# Mutating a nanobody against MJ0961

A lone tryptophan stands out in this site on MJ0961, an MCM-like protein from Methanocaldococcus jannaschii. It lies among strands that mix aliphatic and charged side chains, flanked by helices and loops. All effects on binding were inferred from computed models of the complex, so neither structures nor outcomes were measured.

Target sequence: RNEELIETLNELGRKKNIIDILSNYLISQIKGYELVKKAIFLQQIKGAFKFLPDGTPLRRDSHILLITDPGIGKSTMLRRIARLFPQNAYASVTTATGGGLTAIVTREATEIGDGWVVKPGVFVRANEGTACIDELTVDKNVMKYILEAMESQTIHVNKGGINVKLPARCAVLAACNPKRGRFDRNLTVIEQIDIPAPLLSRFDLIFPLMDKPNRKSDEEIAEHILNTHIETATKDYKILGAIDIDGITVDEKLLKYYIIYARSCAYIEENQDLYLGEFDETKLIMPYLTDKAKKMIKKYYLEMRKLGEGDNPIPITARQLEAIIRIAEMHAKARLSDKVEDVDAEVAISIIDDCLKQVAYD

Starting nanobody: EVQLVESGGGVVQPGGSLRLSCAASGFTFSSYTLYWYRQAAGIERELIASIDTGGDTNYVDSVKGRFTISRDNSENTMYLQMNSLRAEDTGLYYCATEYYDFLTGSEYDYWGQGTLVTVSS

Numbering runs sequentially along each chain and follows no antibody scheme. Every mutation was made in the binder, on the best design so far, called the parent sequence.

1. With F102M in CDR3, the binder was predicted to grip the target about as poorly as before. Neither the aromatic ring nor the flexible methionine gave a reliable docking arrangement, so there were no contacts to interpret. The starting sequence remained the parent.

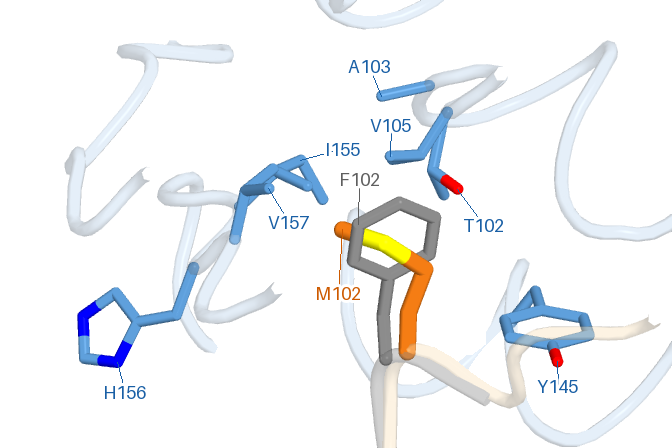
F102M is shown with target Thr102, Tyr145 and Ile155, with the old side chain gray, the new one orange and target residues blue. These views use one predicted model apiece and draw its polar contacts as dashes; some don't hold up in repeat predictions, and the text doesn't count them.

2. Predicted affinity after T33S in CDR1 and E98D in CDR3 was greatly improved. The binder now adopted a defined position, with its Ser33 against target Thr106. Its Asp98 rested on the target's tryptophan, Trp116, and formed a salt bridge with target Lys159. Each side chain had lost one carbon, which may have allowed a closer fit to the strands, though their contributions could not be separated. Both entered the parent sequence.

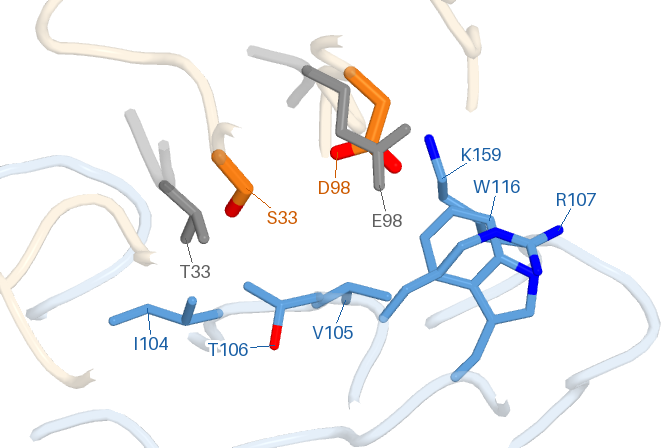
E98D and T33S are shown with target Thr106, Trp116 and Lys159.

3. With S31D and S33T in CDR1 and F102W in CDR3, the modelled complex seemed about as tightly bound. Binder Phe102 had lain against target Thr102, Tyr145, Glu148, Ile155 and His156. Tryptophan kept all but the last and added a hydrogen bond to Thr102. Binder Asp31 grazed target Thr97, Thr33 retained the contact with target Thr106, and binder Ser50 lost its hydrogen bond to the target's Arg107 backbone. Gains and losses may have cancelled, and nothing was kept.

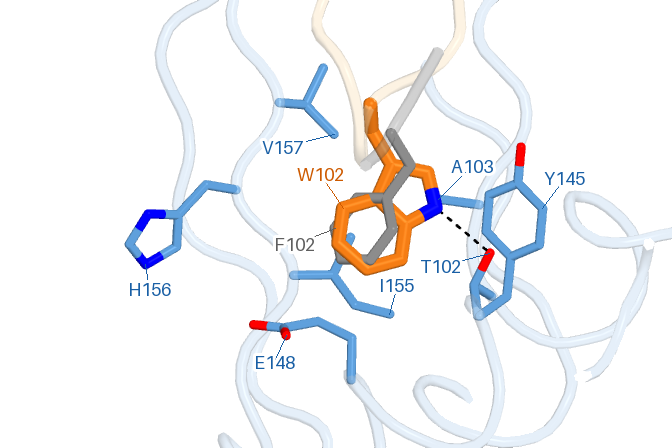
F102W is shown with target Thr102, Tyr145, Glu148 and Ile155.

4. Giving the binder only S31D and S33T produced essentially no change in predicted binding. Threonine again met target Thr106 as serine had, aspartate only brushed target Thr97, and binder Ser50 lost the same bond. Comparison with design 3 suggested that the tryptophan there had been roughly neutral. The parent sequence stood.

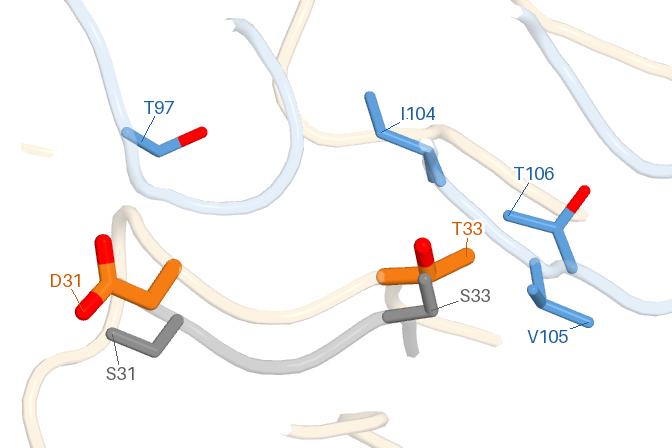
S33T and S31D are shown with target Thr97, Ile104 and Thr106.

5. With Y35L in CDR1 and Y99Q, F102R and L103Y in CDR3, the computed affinity fell sharply. The binder could no longer be placed reliably, and the set was dropped. In the parent sequence, Tyr35 had lain against target Arg107 and bonded to its backbone, while Tyr99 had hydrogen-bonded to target Tyr145. Binder Phe102 and Leu103 had both rested on the target helix bearing Tyr145 and Glu148. Removing two hydroxyls and putting a charge into this packing could each have hurt, but no single cause was isolated.

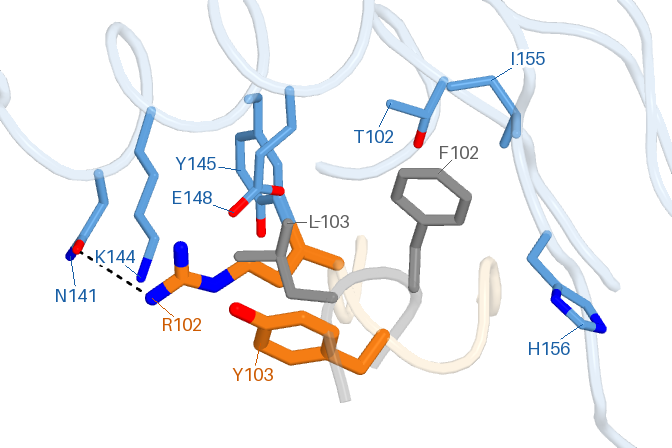
F102R and L103Y are shown with target Lys144, Tyr145, Glu148 and Ile155.

6. With S31D, S33T and the framework mutation D61K, the binder probably gripped the target worse in the prediction. The CDR1 residues behaved as in design 4. Binder Asp61 had sat near the like-charged target Glu111, so lysine might have relieved a repulsion, although it found no steady partner. These contacts did not explain the apparent decline, and the parent sequence was retained.

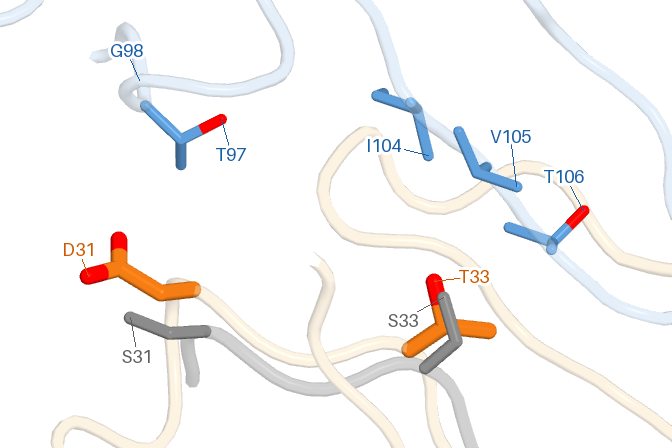
S33T and S31D are shown with target Thr97, Val105 and Thr106.

7. Predicted affinity after S31D, S33Q, G54Y, D61K and S106T was improved. In CDR2, Gly54 had made no steady contact, whereas tyrosine lay against target Gly100 and Ile104 and hydrogen-bonded to the Gly100 backbone. Glycine leaves its main chain accessible, which suits an approaching ring. Binder Gln33 kept the contact with target Thr106 and also reached target Ile104 and the Val105 backbone.

The binder's Asp31, Lys61 and Thr106 made little or no contact, and its Tyr37 lost a hydrogen bond to target Asp114. The tyrosine and glutamine were thus the likeliest contributors, though neither was tested alone. All five mutations were carried forward.

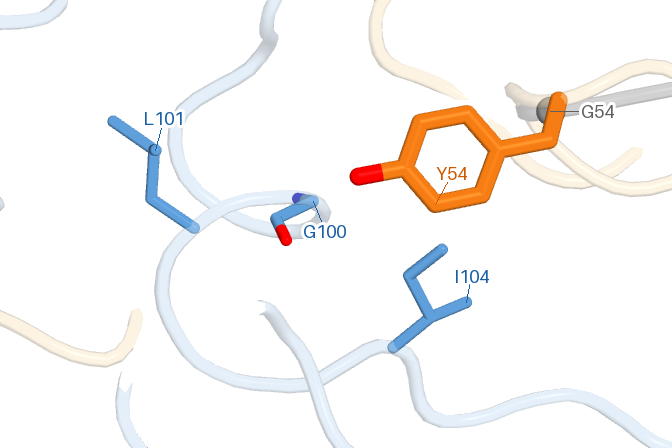
G54Y is shown with target Gly100, Leu101 and Ile104.

8. With Y35Q, D52F, Y100H and E107N, spread over all three CDRs, the modelled complex seemed far more loosely bound. No dependable arrangement remained. Binder Tyr35 had hydrogen-bonded to target Thr106 and the Arg107 backbone, and binder Asp52 had formed a salt bridge with target Lys119, which phenylalanine cannot do. In CDR3, Tyr100 had stretched along the target strand from Val157 to Lys159, and Glu107 had touched that lysine. Any of these losses could have mattered, and the set was discarded.

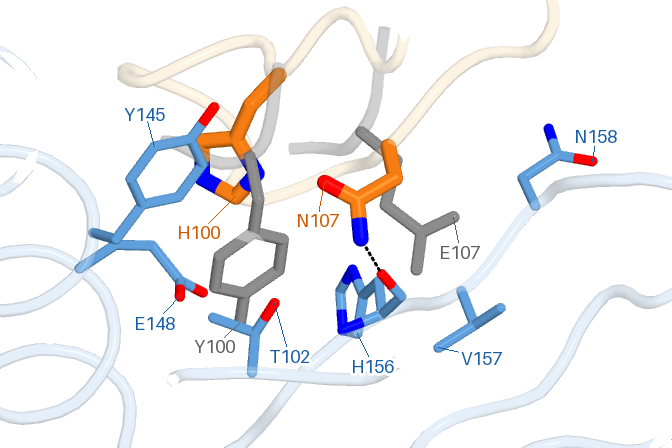
Y100H and E107N are shown with target Tyr145, His156, Val157 and Asn158, with the old binder superimposed on the new pose.

9. Introducing Q33T in CDR1 and T53Q in CDR2 brought a slight loss of predicted binding. Binder Thr53 had only skimmed target Thr97 and Ile104, and glutamine turned these contacts into a hydrogen bond and packing, respectively. The shorter Thr33, however, reached only target Thr106, and CDR3 lost contacts with target Tyr145, Ile155 and Val157. The local gain apparently fell short of the losses, so the parent sequence stayed.

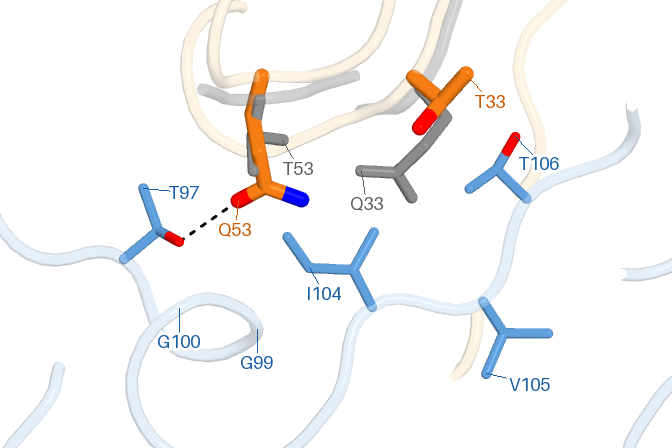
Q33T and T53Q are shown with target Thr97, Ile104, Val105 and Thr106.

10. With Q33Y, N58Y, F102A and E107K, the computed affinity fell steeply. The binder again lacked a reliable placement. In the parent sequence, Phe102 had occupied a hydrophobic patch formed by target Ala103, Val105, Ile155 and Val157, which alanine could hardly cover. Asn58 in CDR2 had touched target Glu108 and bonded to the Ala109 backbone. The two tyrosines may have crowded that strand, and binder Lys107 may have repelled target Lys159. These explanations could not be separated, and none of the mutations was kept.

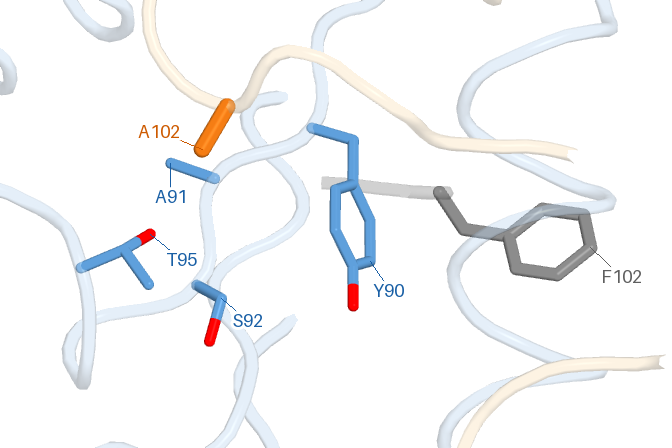
F102A is shown with target Tyr90, Ala91, Ser92 and Thr95, with the old binder superimposed on the new pose.

11. With Y32H and Q33T in CDR1, the binder was predicted to grip about the same. Position 32 had no steady partner in either form, and threonine gave up glutamine's contacts with target Ile104 and Val105. Binder Tyr35 and Tyr99 lost hydrogen bonds to target Thr106 and Tyr145. Perhaps in compensation, binder Asp31 settled against target Thr97, and binder Lys61 formed a salt bridge with target Glu111. The parent sequence was unchanged.

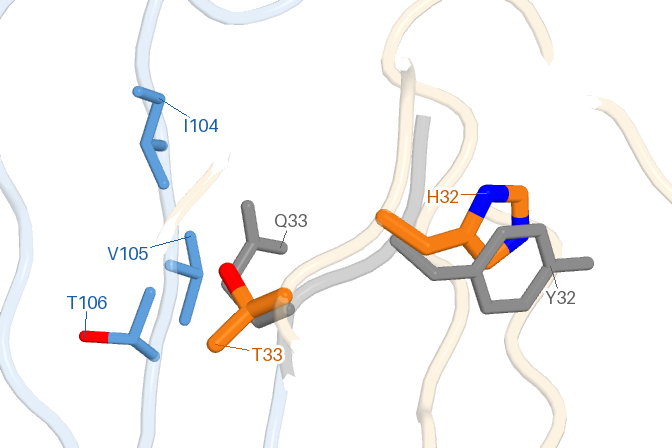
Q33T and Y32H are shown with target Ile104, Val105 and Thr106.

12. Predicted affinity after S30R, Y32H, T106S, D109E and Y110H was improved. In CDR1, Ser30 had scarcely reached target Thr97, whereas the long arginine lay against it and donated a hydrogen bond to the neighbouring Ala96 backbone. Binder positions 32, 106 and 110 made no steady contact before or after, and Glu109 gave up the salt bridge that Asp109 had made with target Lys159. Arginine's hold on the loop was the most plausible source of the gain, though it was not isolated. This design became the parent sequence.

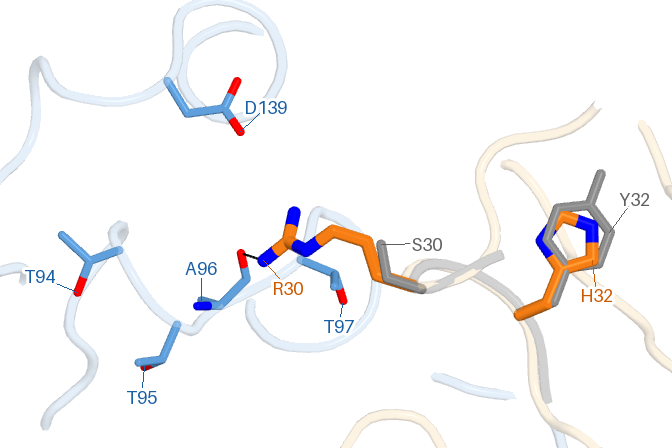
S30R and Y32H are shown with target Thr95, Ala96, Thr97 and Asp139.

13. With Q33I in CDR1, the modelled complex seemed about as tightly bound. Isoleucine stayed against target Thr106 and exchanged the backbone hydrogen bond at target Val105 for packing on Ile104. CDR3 gained contacts with target Thr154 and His156, while binder Tyr35, Ser50 and Asp52 each lost one. Glutamine's hydrogen bond therefore appeared replaceable, but the mutation was not adopted.

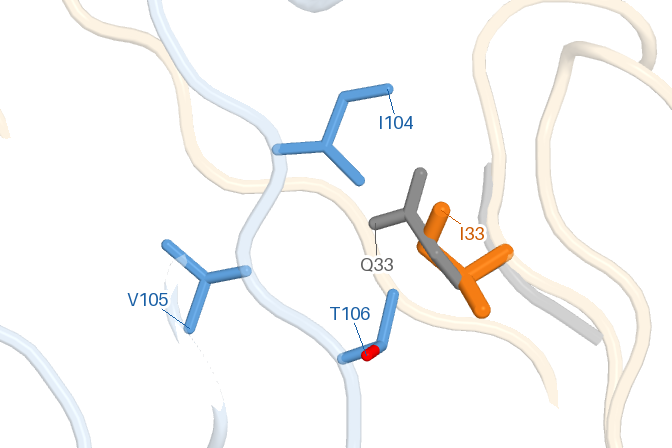
Q33I is shown with target Ile104, Val105 and Thr106.

14. Giving the binder F102L in CDR3 led to no clear change in predicted binding. Phenylalanine had touched target Ala103, Ile104, Ile155 and Val157, while leucine touched target Thr102, Ala103 and Ile155. Binder Tyr54 moved its hydrogen bond from target Gly100 to Gly99, binder Glu107 traded packing on target Lys159 for a salt bridge, and binder Tyr99 lost its bond to target Tyr145. A sizeable aliphatic group seemed sufficient for this patch, but the parent sequence was kept.

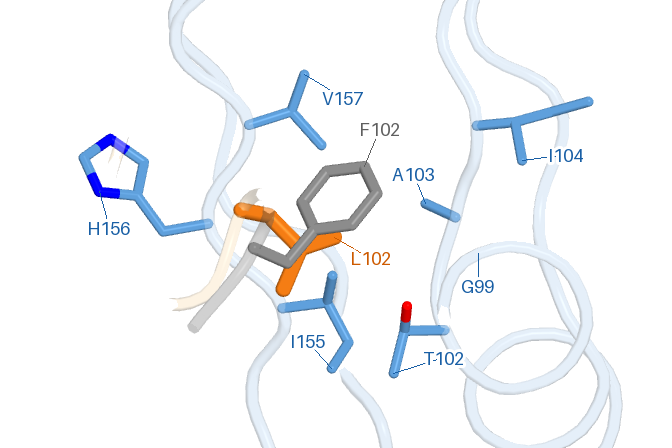
F102L is shown with target Thr102, Ala103, Ile155 and Val157.

Design 12 was the best overall. It was predicted to bind far better than the start, with moderate confidence in its interface.

Final sequence: EVQLVESGGGVVQPGGSLRLSCAASGFTFRDHQLYWYRQAAGIERELIASIDTYGDTNYVKSVKGRFTISRDNSENTMYLQMNSLRAEDTGLYYCATDYYDFLTGSEYEHWGQGTLVTVSS

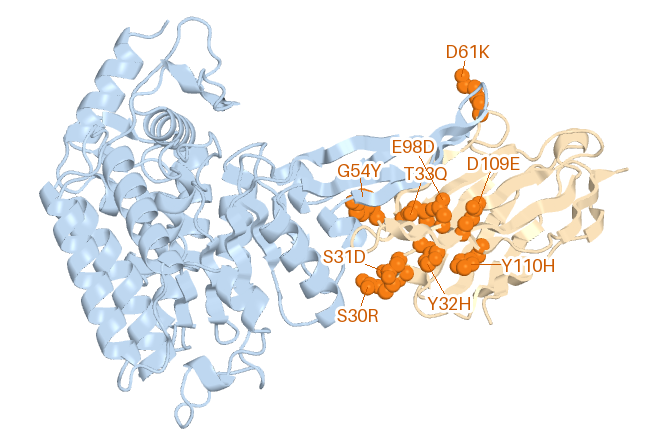
The final complex is shown with the target pale blue, the binder pale orange and side chains that differ from the start as orange spheres.

The predictions favored a binder that gripped two target strands, those running from Ala103 to Ala109 and from Ile155 to Lys159. Along the first, binder Gln33, Tyr35, Ser50 and Asn58 supplied hydrogen bonds to the backbone, supported by packing from framework Leu47 and Val60. Along the second lay the binder's aromatic Tyr100, while its short, acidic Asp98 met both target Lys159 and Trp116. Between the strands, binder position 102 suited a substantial hydrophobic group, with tryptophan and leucine each roughly matching phenylalanine.

Around this core, the favored design paired binder Asp52 with target Lys119 and set binder Tyr99, Asp101 and Leu103 against target Tyr145. Predicted gains also accompanied longer side chains that reached target backbone, namely binder Tyr54 and Arg30. Binder position 33 accommodated serine, threonine, glutamine and isoleucine.

The models argued against replacing several established contact residues at once. Changes to binder Tyr35, Asp52 or Tyr100, and arginine or alanine at 102, all appeared in designs with large predicted losses. They are best avoided, although none was tested alone.